Mutations of a nanobody against a YtkA-like domain

A tyrosine on a β-strand, surrounded by lysines and an arginine, marks the site examined here on a YtkA-like domain-containing protein from Epsilonproteobacteria. The binder was a nanobody (VHH) of 112 residues. All structures were computed, and all effects were assessed at the modelled interface rather than measured.

Target sequence: MKKIASMLLFLFLIGSTLQGAGFEKHGQVGDLHIDITSKKSLVKGLNDLTIQITKDGKYLNDAKVIFKVFMPQMPGMPYMEDKKKAKFIKDGKYIVKVNFSMRGTWQIRVYITTKDGEKYLYKSSVNI

Starting nanobody sequence: EVQLVESGGGLVQAGGSLRLSCVASGITLGNYEMAWYRQPPGNERDWVATIYEDIKVYADSVKGRFTVSRDNAKNTLYLQMNSLEPEDTATYYCWDDRREIWGQGTLVTVSS

Backbone model:
């Protein structure tokens, strides 16, 4: 009991290195590792995001990356979506500006097409 | 009321093919994201394929064998399943991200 609590605290300290940082989300889909970051906390309205992608430990530099955020339809609220093609910069990094048009939980979809035509879909969510 | 109704499941021998249909009512499929999932007996629901506008993405286990498509005139989503394997045995569900709703499912059984 006490040993388990100590290990959990240690793990939380490692996972909470976001102090003073903006937004960060790490994911994996197949052989891709995906980091979505922002220098500032995400807000209602326009946000600048960086998506960094590696494949088998190497930067994925020539992919087509489409970043979509949406809020499922709920009673009294319309379906809301924003989709953008991210622009490659360097070192597997792609930038995009997305609009979270209201507060709440937004679903994230990152559609990735490699130069060889392989297609990946990363799914996540964020609270605004 | 929005409903998704799957059909086209059945018993098929390994190497065979089936086409599943998912007819939507109360909502227009259009170009919005739709997905197929499957639940093998005694297991959790696994993602199979997603279609969004003209983008089609597949799980590794079905790539090259399955094709997702839709016919907006019939408000119907399809899953063409070729080269079926016993591991494809599952109840297949369509999923609508916008309303977060499932269909009732259609059982596919692949015998060796």
């Amino acid at each position: 009991m006490k040993k388990i609590a100590s290990m959990l605290l240690f793990l939380f300290l490692i996972g909470s290195t976001l102090q003073g940082a903006g937004f960060e989300k790490h994911g994996q889909v197949g052989d891709l590792h995906i980091d979505i970051t922002s220098k500032k906390s995400l807000v209602k309205g326009l946000n600048d995001l960086t998506i960094q992608i590696t494949k088998d430990g190497k930067y994925l530099n020539d992919a087509k990356v489409i970043f979509k955020v949406f809020m499922p339809q709920m009673p009294g609220m319309p379906y809301m979506e924003d989709k953008k093609k991210a622009k490659f910069i360097k070192d597997g990094k792609y930038i995009v500006k997305v609009n979270f048009s209201m507060r709440g939980t937004w679903q994230i979809r990152v559609y990735i097409t490699t130069k060889d035509g392989e297609k990946y879909l990363y799914k996540s969510s964020v609270n605004i | 009321e929005v409903q998704l109704v799957e059909s086209g499941g059945g018993l098929v021998q390994a190497g065979g093919s089936l086409r599943l249909s998912c007819v939507a009512s109360g909502i227009t499929l259009g170009n919005y994201e739709m997905a197929w999932y499957r639940q093998p007996p005694g297991n959790e629901r696994d993602w199979v394929a997603t279609i969004y506008e003209d983008i089609k993405v597949y799980a590794d286990s079905v790539k090259g064998r399955f094709t997702v498509s839709r016919d907006n005139a019939k408000n119907t989503l399809y899953l063409q399943m070729n080269s079926l394997e016993p591991e494809d045995t599952a109840t297949y569900y369509c999923w609508d991200d916008r309303r977060e709703i499932w269909g009732q499912g259609t059982l596919v059984t692949v015998s060796s």

Numbering runs sequentially along each chain and follows no antibody scheme. In the starting model, the nanobody's CDR2 lay across the target's central tyrosine, Y111, and its strand residues K119, Y120 and L121. CDR1 and CDR3 reached the target's loop residues P72, Q73 and Y79, while acidic side chains from all three CDRs paired with the target's K68, K83 and R109. Each variant was made from the best design so far and compared with it, and all mutations were in the nanobody.

(1) The first variant carried K56->T in CDR2, where the lysine only grazed the target's K119. Introduced into the starting design, the change was predicted to boost binding, and it was carried forward. The threonine was just as marginal a neighbour of K119, so the contacts did not explain the gain. Removing a positive charge beside a target lysine may have eased repulsion.

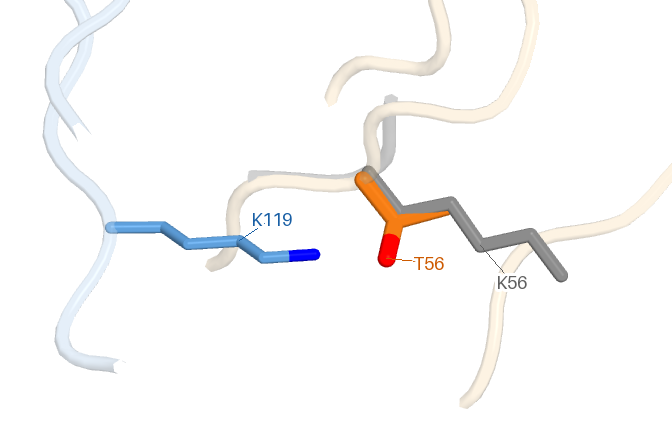
K56->T beside the target's K119, with the old side chain in gray, the new one in orange and target residues in blue. Here and below, any dashes link polar atoms that lie close in one sampled model; only those that persist from model to model count as bonds in the text.

(2) This variant combined T56->K + D97->E + E100->G. T56 lay at the margin of the target's K119, while in CDR3, D97 rested against the target's F70 and formed a salt bridge with R109, and E100 lay against P72. The prediction was of greatly weakened binding, and the set was discarded. E97 kept both aspartate contacts and K56 still grazed K119, but G100 made no steady contact, and the nanobody's R99 no longer lay against the target's Q73. Glycine may have loosened CDR3, although the returning lysine and longer acid could also have contributed.

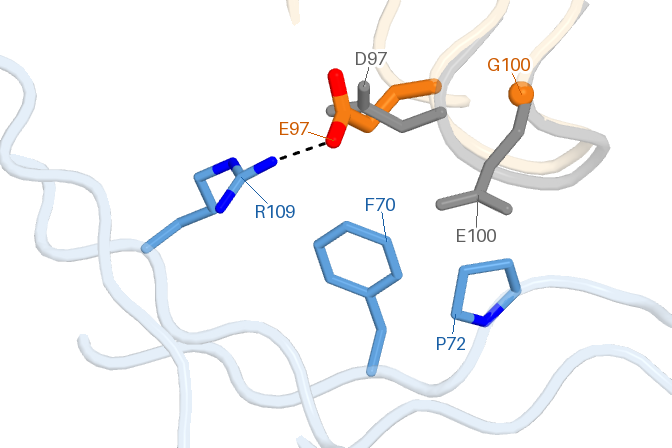
D97->E and E100->G with the target's F70, P72 and R109.

(3) Next came Y52->M + V57->I + E100->Q. In CDR2, Y52 lay against the target's K68, K83 and Y111 and hydrogen-bonded to E81, and V57 covered K119, Y120 and L121. E100 touched P72. For predicted binding, the combination was beneficial, and all three mutations were retained. M52 kept only K83 and Y111, while I57 and Q100 had the same partners as their predecessors. Elsewhere, the nanobody's E33 exchanged the target's R109 for a salt bridge with K123, and D97 gained a bridge to K123 while leaving F70. A slimmer residue at 52 may have let the interface settle differently, but no single mutation could be credited.

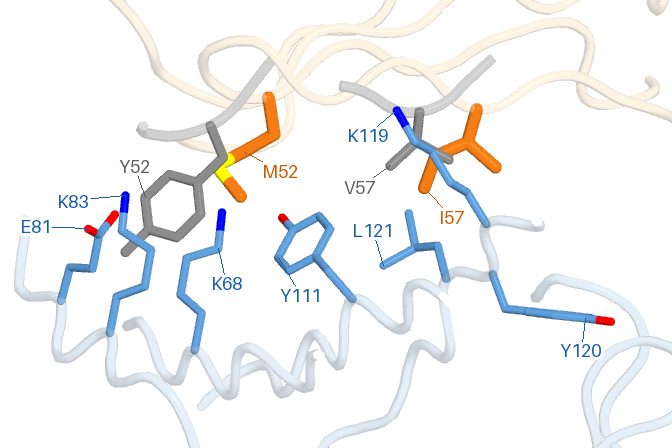
Y52->M and V57->I with the target's K68, E81, K83, Y111, K119, Y120 and L121.

(4) In Y32->L + D97->L + R98->V, the replaced residues were Y32 of CDR1, which lay against the target's Y79; D97, which bridged R109 and K123; and R98, which touched Y79 and shared a backbone hydrogen bond with Q73. For this binder, the set was predicted to hinder binding severely, and it was dropped. The variant could not be placed reliably on the target. Aliphatic side chains cannot form salt bridges, and both partners of Y79 had also changed, so several losses may have compounded.

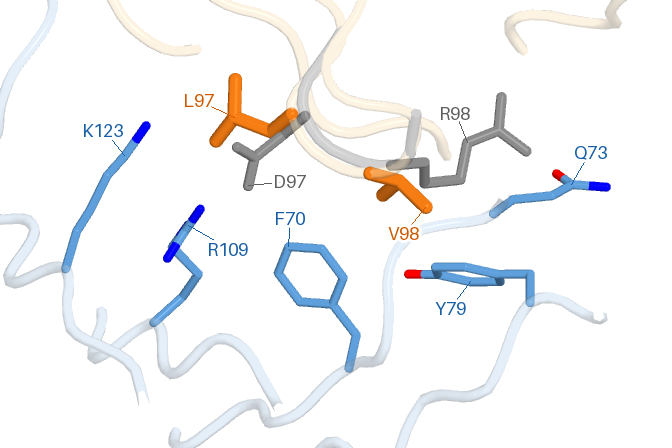
D97->L and R98->V, overlaid on the earlier design's pose, with the target's F70, Q73, Y79, R109 and K123.

(5) The mutation Y32->F removed only the hydroxyl from the CDR1 ring that rested on the target's Y79. Swapped into the best design so far, it left predicted binding about the same, and tyrosine was kept. F32 still lay against Y79, suggesting that this contact had little need of the hydroxyl.

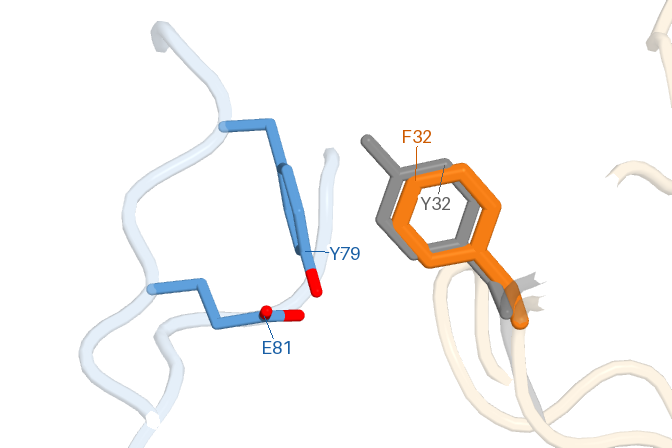
Y32->F with the target's Y79 and E81.

(6) With D97->K, the charge was reversed on the CDR3 residue that bridged the target's R109 and K123. Predicted binding was much weaker than for the best design so far, and the aspartate stayed. No dependable binding arrangement emerged. A lysine would forfeit both salt bridges and put a positive charge between two others, the likely cause of the loss.

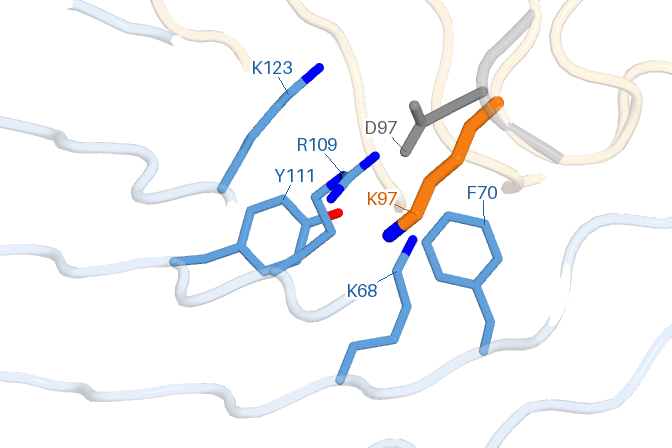
D97->K, overlaid on the earlier design's pose, with the target's K68, F70, R109, Y111 and K123.

(7) The mutation I57->M replaced the branched CDR2 side chain covering the target's K119, Y120 and L121. For modelled binding it was harmful, and it was not adopted. M57 kept all three partners and also reached Y111, so the contacts alone did not account for the decline. Valine and isoleucine are β-branched and relatively rigid, and may have fitted this surface at less cost than flexible methionine.

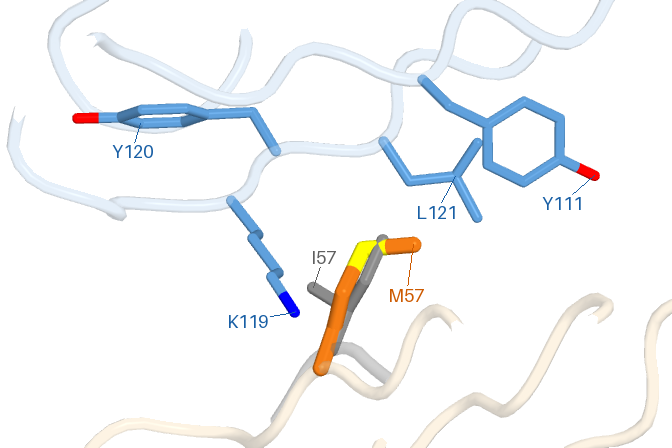
I57->M with the target's Y111, K119, Y120 and L121.

(8) The CDR2 mutation I55->W altered a residue that by then only brushed the target's I66, Y111 and K119. In this binder it was predicted to help binding, and it joined the best design so far. W55 lay against Y111, K119, Y120 and L121 and hydrogen-bonded to T113. The nanobody's T56 gained a backbone hydrogen bond to K119, while I57 gave up L121. The broad indole probably covered surface that isoleucine had left unused, while offering a ring NH for hydrogen bonding.

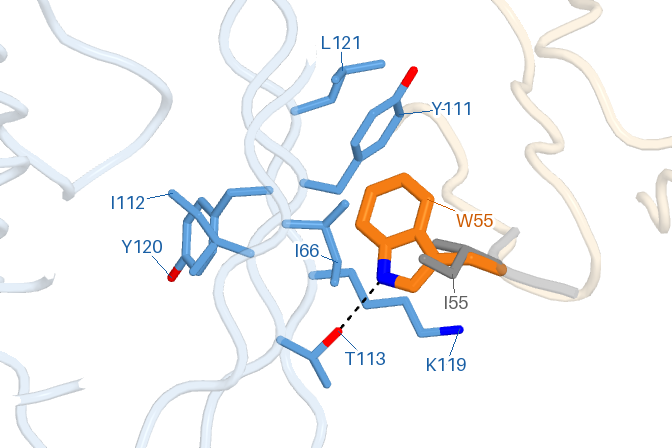
I55->W with the target's I66, Y111, I112, T113, K119, Y120 and L121.

(9) The variant Y32->F + E53->P + T56->I changed the ring against the target's Y79, the CDR2 glutamate paired with K83, and the residue whose backbone bonded to K119. Together, these changes were predicted to impair binding greatly, and none was kept. No new residue held a steady contact. W55 also lost the target's T113 and L121, and I57 lost Y120, although framework residue Y37 gained a hydrogen bond to K123. Since Y32->F had been neutral alone in an earlier background, the CDR2 changes were the likelier cause. Proline removed a salt bridge and may have distorted the loop, but its effect was not separated from that of I56.

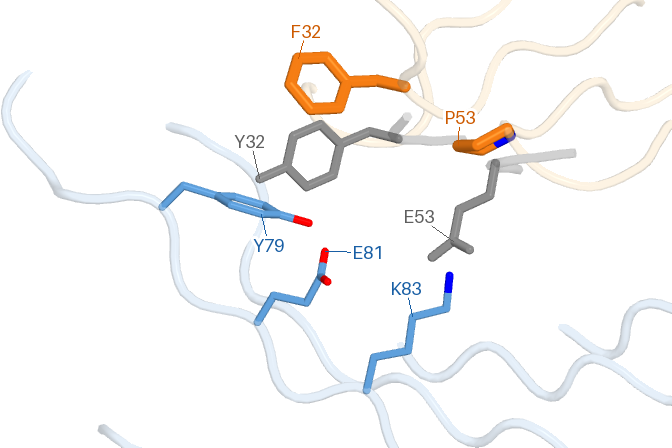
Y32->F and E53->P with the target's Y79, E81 and K83.

(10) In CDR3, R99->Q replaced an arginine that hydrogen-bonded to the target's Q73. Predicted binding was essentially unchanged, and arginine remained. Q99 rested against Q73 without the hydrogen bond, suggesting that neither that bond nor the positive charge contributed much.

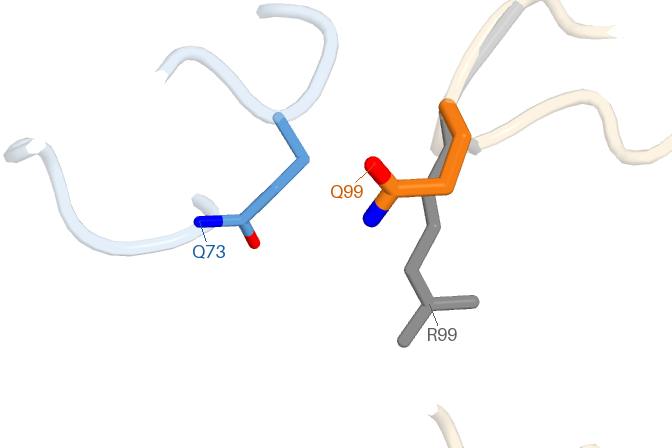
R99->Q with the target's Q73.

(11) The CDR1 mutation E33->V removed a carboxylate that hydrogen-bonded to the target's Y111 and formed a salt bridge with K123. For predicted binding, this was very harmful, and it was rejected. The model no longer settled on a credible complex. Short, nonpolar valine can make neither interaction, and it probably left polar target groups without a partner at the centre of the site.

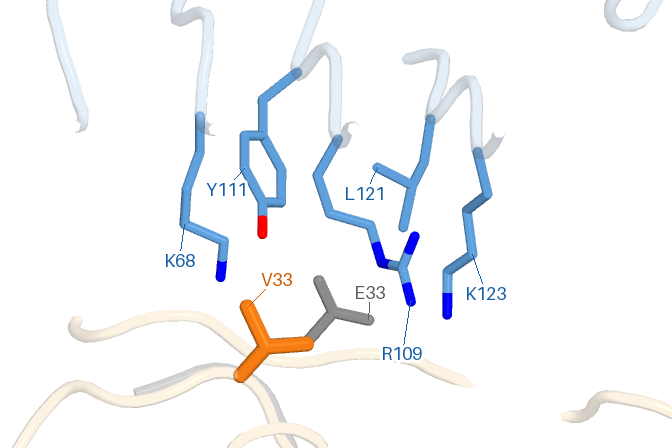
E33->V, overlaid on the earlier design's pose, with the target's K68, R109, Y111, L121 and K123.

(12) The set Y32->K + E33->I + R98->Y replaced both residues lying against the target's Y79, one of which also bonded to the Q73 backbone, along with the glutamate linking Y111 and K123. It was expected from the model to hinder binding severely, and it was set aside. Again the nanobody had no well-defined position. Given the preceding variant, a nonpolar residue at 33 may have been sufficient cause, so little could be learned about K32 or Y98.

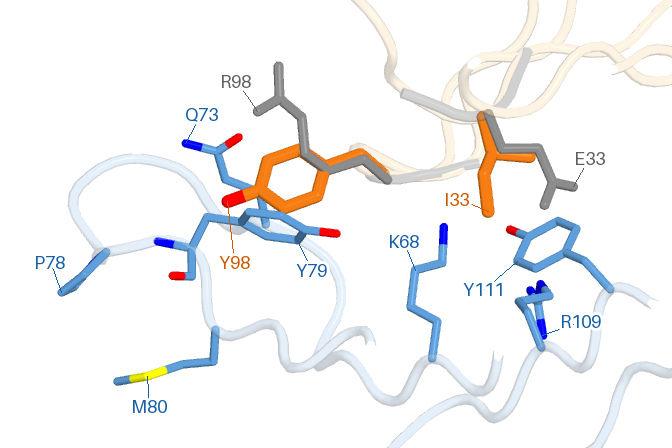
E33->I and R98->Y, overlaid on the earlier design's pose, with target residues including Q73, Y79, R109 and Y111.

(13) With T50->M, a small CDR2 residue in contact with the target's L121 was lengthened. Placed in the best design so far, the change impaired predicted binding, and threonine was kept. M50 touched both L121 and Y111, and the nanobody's R98 gained contact with Q73, but W55 lost L121. The longer side chain may have competed with the tryptophan for the same surface.

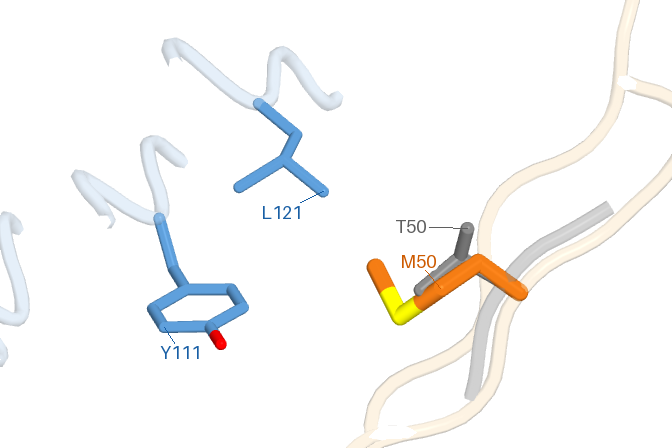
T50->M with the target's Y111 and L121.

(14) The mutation Y32->M put a flexible chain in place of the CDR1 ring against the target's Y79. Computed binding was greatly weakened, and the variant was discarded. M32 found no steady partner, and W55 lost the target's Y120 and L121, although R98 gained contact with Q73. As phenylalanine alone had been tolerated, an aromatic ring here probably helped to seat the whole nanobody.

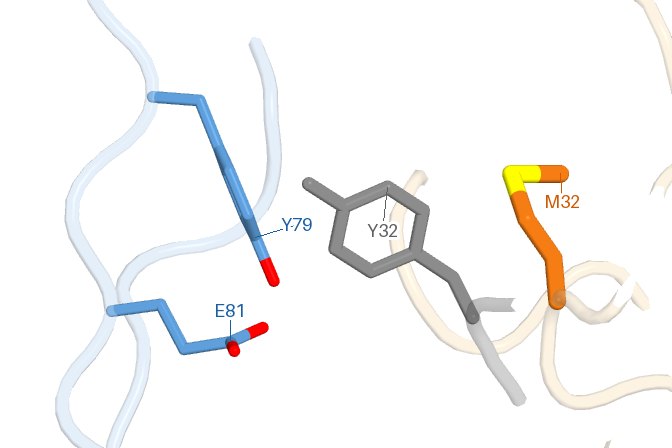
Y32->M with the target's Y79 and E81.

(15) In Y32->N + D97->P + R98->M, the mutations affected the ring against the target's Y79, the aspartate bridging R109 and K123, and the arginine touching Y79 and the Q73 backbone. For predicted binding the set was harmful, though less so than Y32->M, and it was not retained. N32 made no steady contact, P97 only skimmed F70 and P72, and the nanobody's E33 switched from K123 to K68. M98 preserved both arginine contacts, as befits a backbone bond and a long side chain. A complex could therefore still be modelled without the ring at 32 or the acid at 97, although the contacts did not explain why the loss was milder.

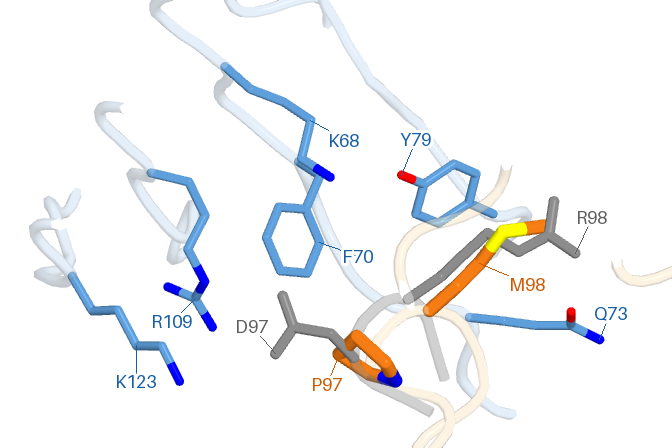
D97->P and R98->M with the target's K68, F70, Q73, Y79, R109 and K123.

(16) The CDR2 mutation T56->P altered the residue whose backbone hydrogen-bonded to the target's K119. For this binder it was predicted to be about neutral, and threonine stayed. P56 retained the bond. Because proline has no backbone NH, the interaction presumably used the carbonyl oxygen and did not require the threonine side chain.

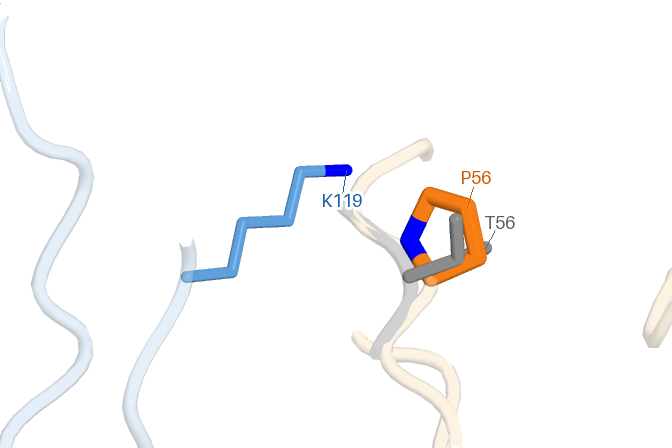
T56->P with the target's K119.

The best design overall was variant 8, carrying Y52->M + I55->W + K56->T + V57->I + E100->Q. Its interface was modelled with confidence, and its predicted binding was far better than that of the starting nanobody.

Final nanobody sequence: EVQLVESGGGLVQAGGSLRLSCVASGITLGNYEMAWYRQPPGNERDWVATIMEDWTIYADSVKGRFTVSRDNAKNTLYLQMNSLEPEDTATYYCWDDRRQIWGQGTLVTVSS

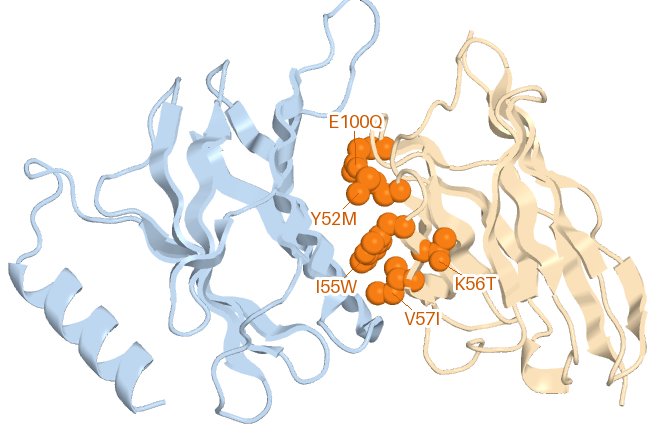
The whole final complex, with the target in pale blue, the nanobody in pale orange and the side chains that differ from the start as orange spheres.

Taken together, the predictions favored a binder that met this target's positive charges with acids and covered its strand surface with well-fitted hydrophobic groups. The preferred acids were glutamate at nanobody position 33, facing the target's Y111 and K123, and aspartate at 97, between R109 and K123. E53 paired with the target's K83, but was never tested alone. Around the target's Y111 and K119 to L121, the models favored tryptophan at 55, flanked by small threonine at 50 and branched isoleucine at 57. They also favored an aromatic ring at 32, tyrosine or phenylalanine, against the target's Y79.

Position 56 accepted threonine or proline and 99 accepted arginine or glutamine, while M52 and Q100 were supported only as part of a combination. The predictions argued against a nonpolar residue at 33, lysine at 56 or 97, loss of the ring at 32, and methionine at 50 or 57, where reaching an additional target residue came with weaker modelled binding.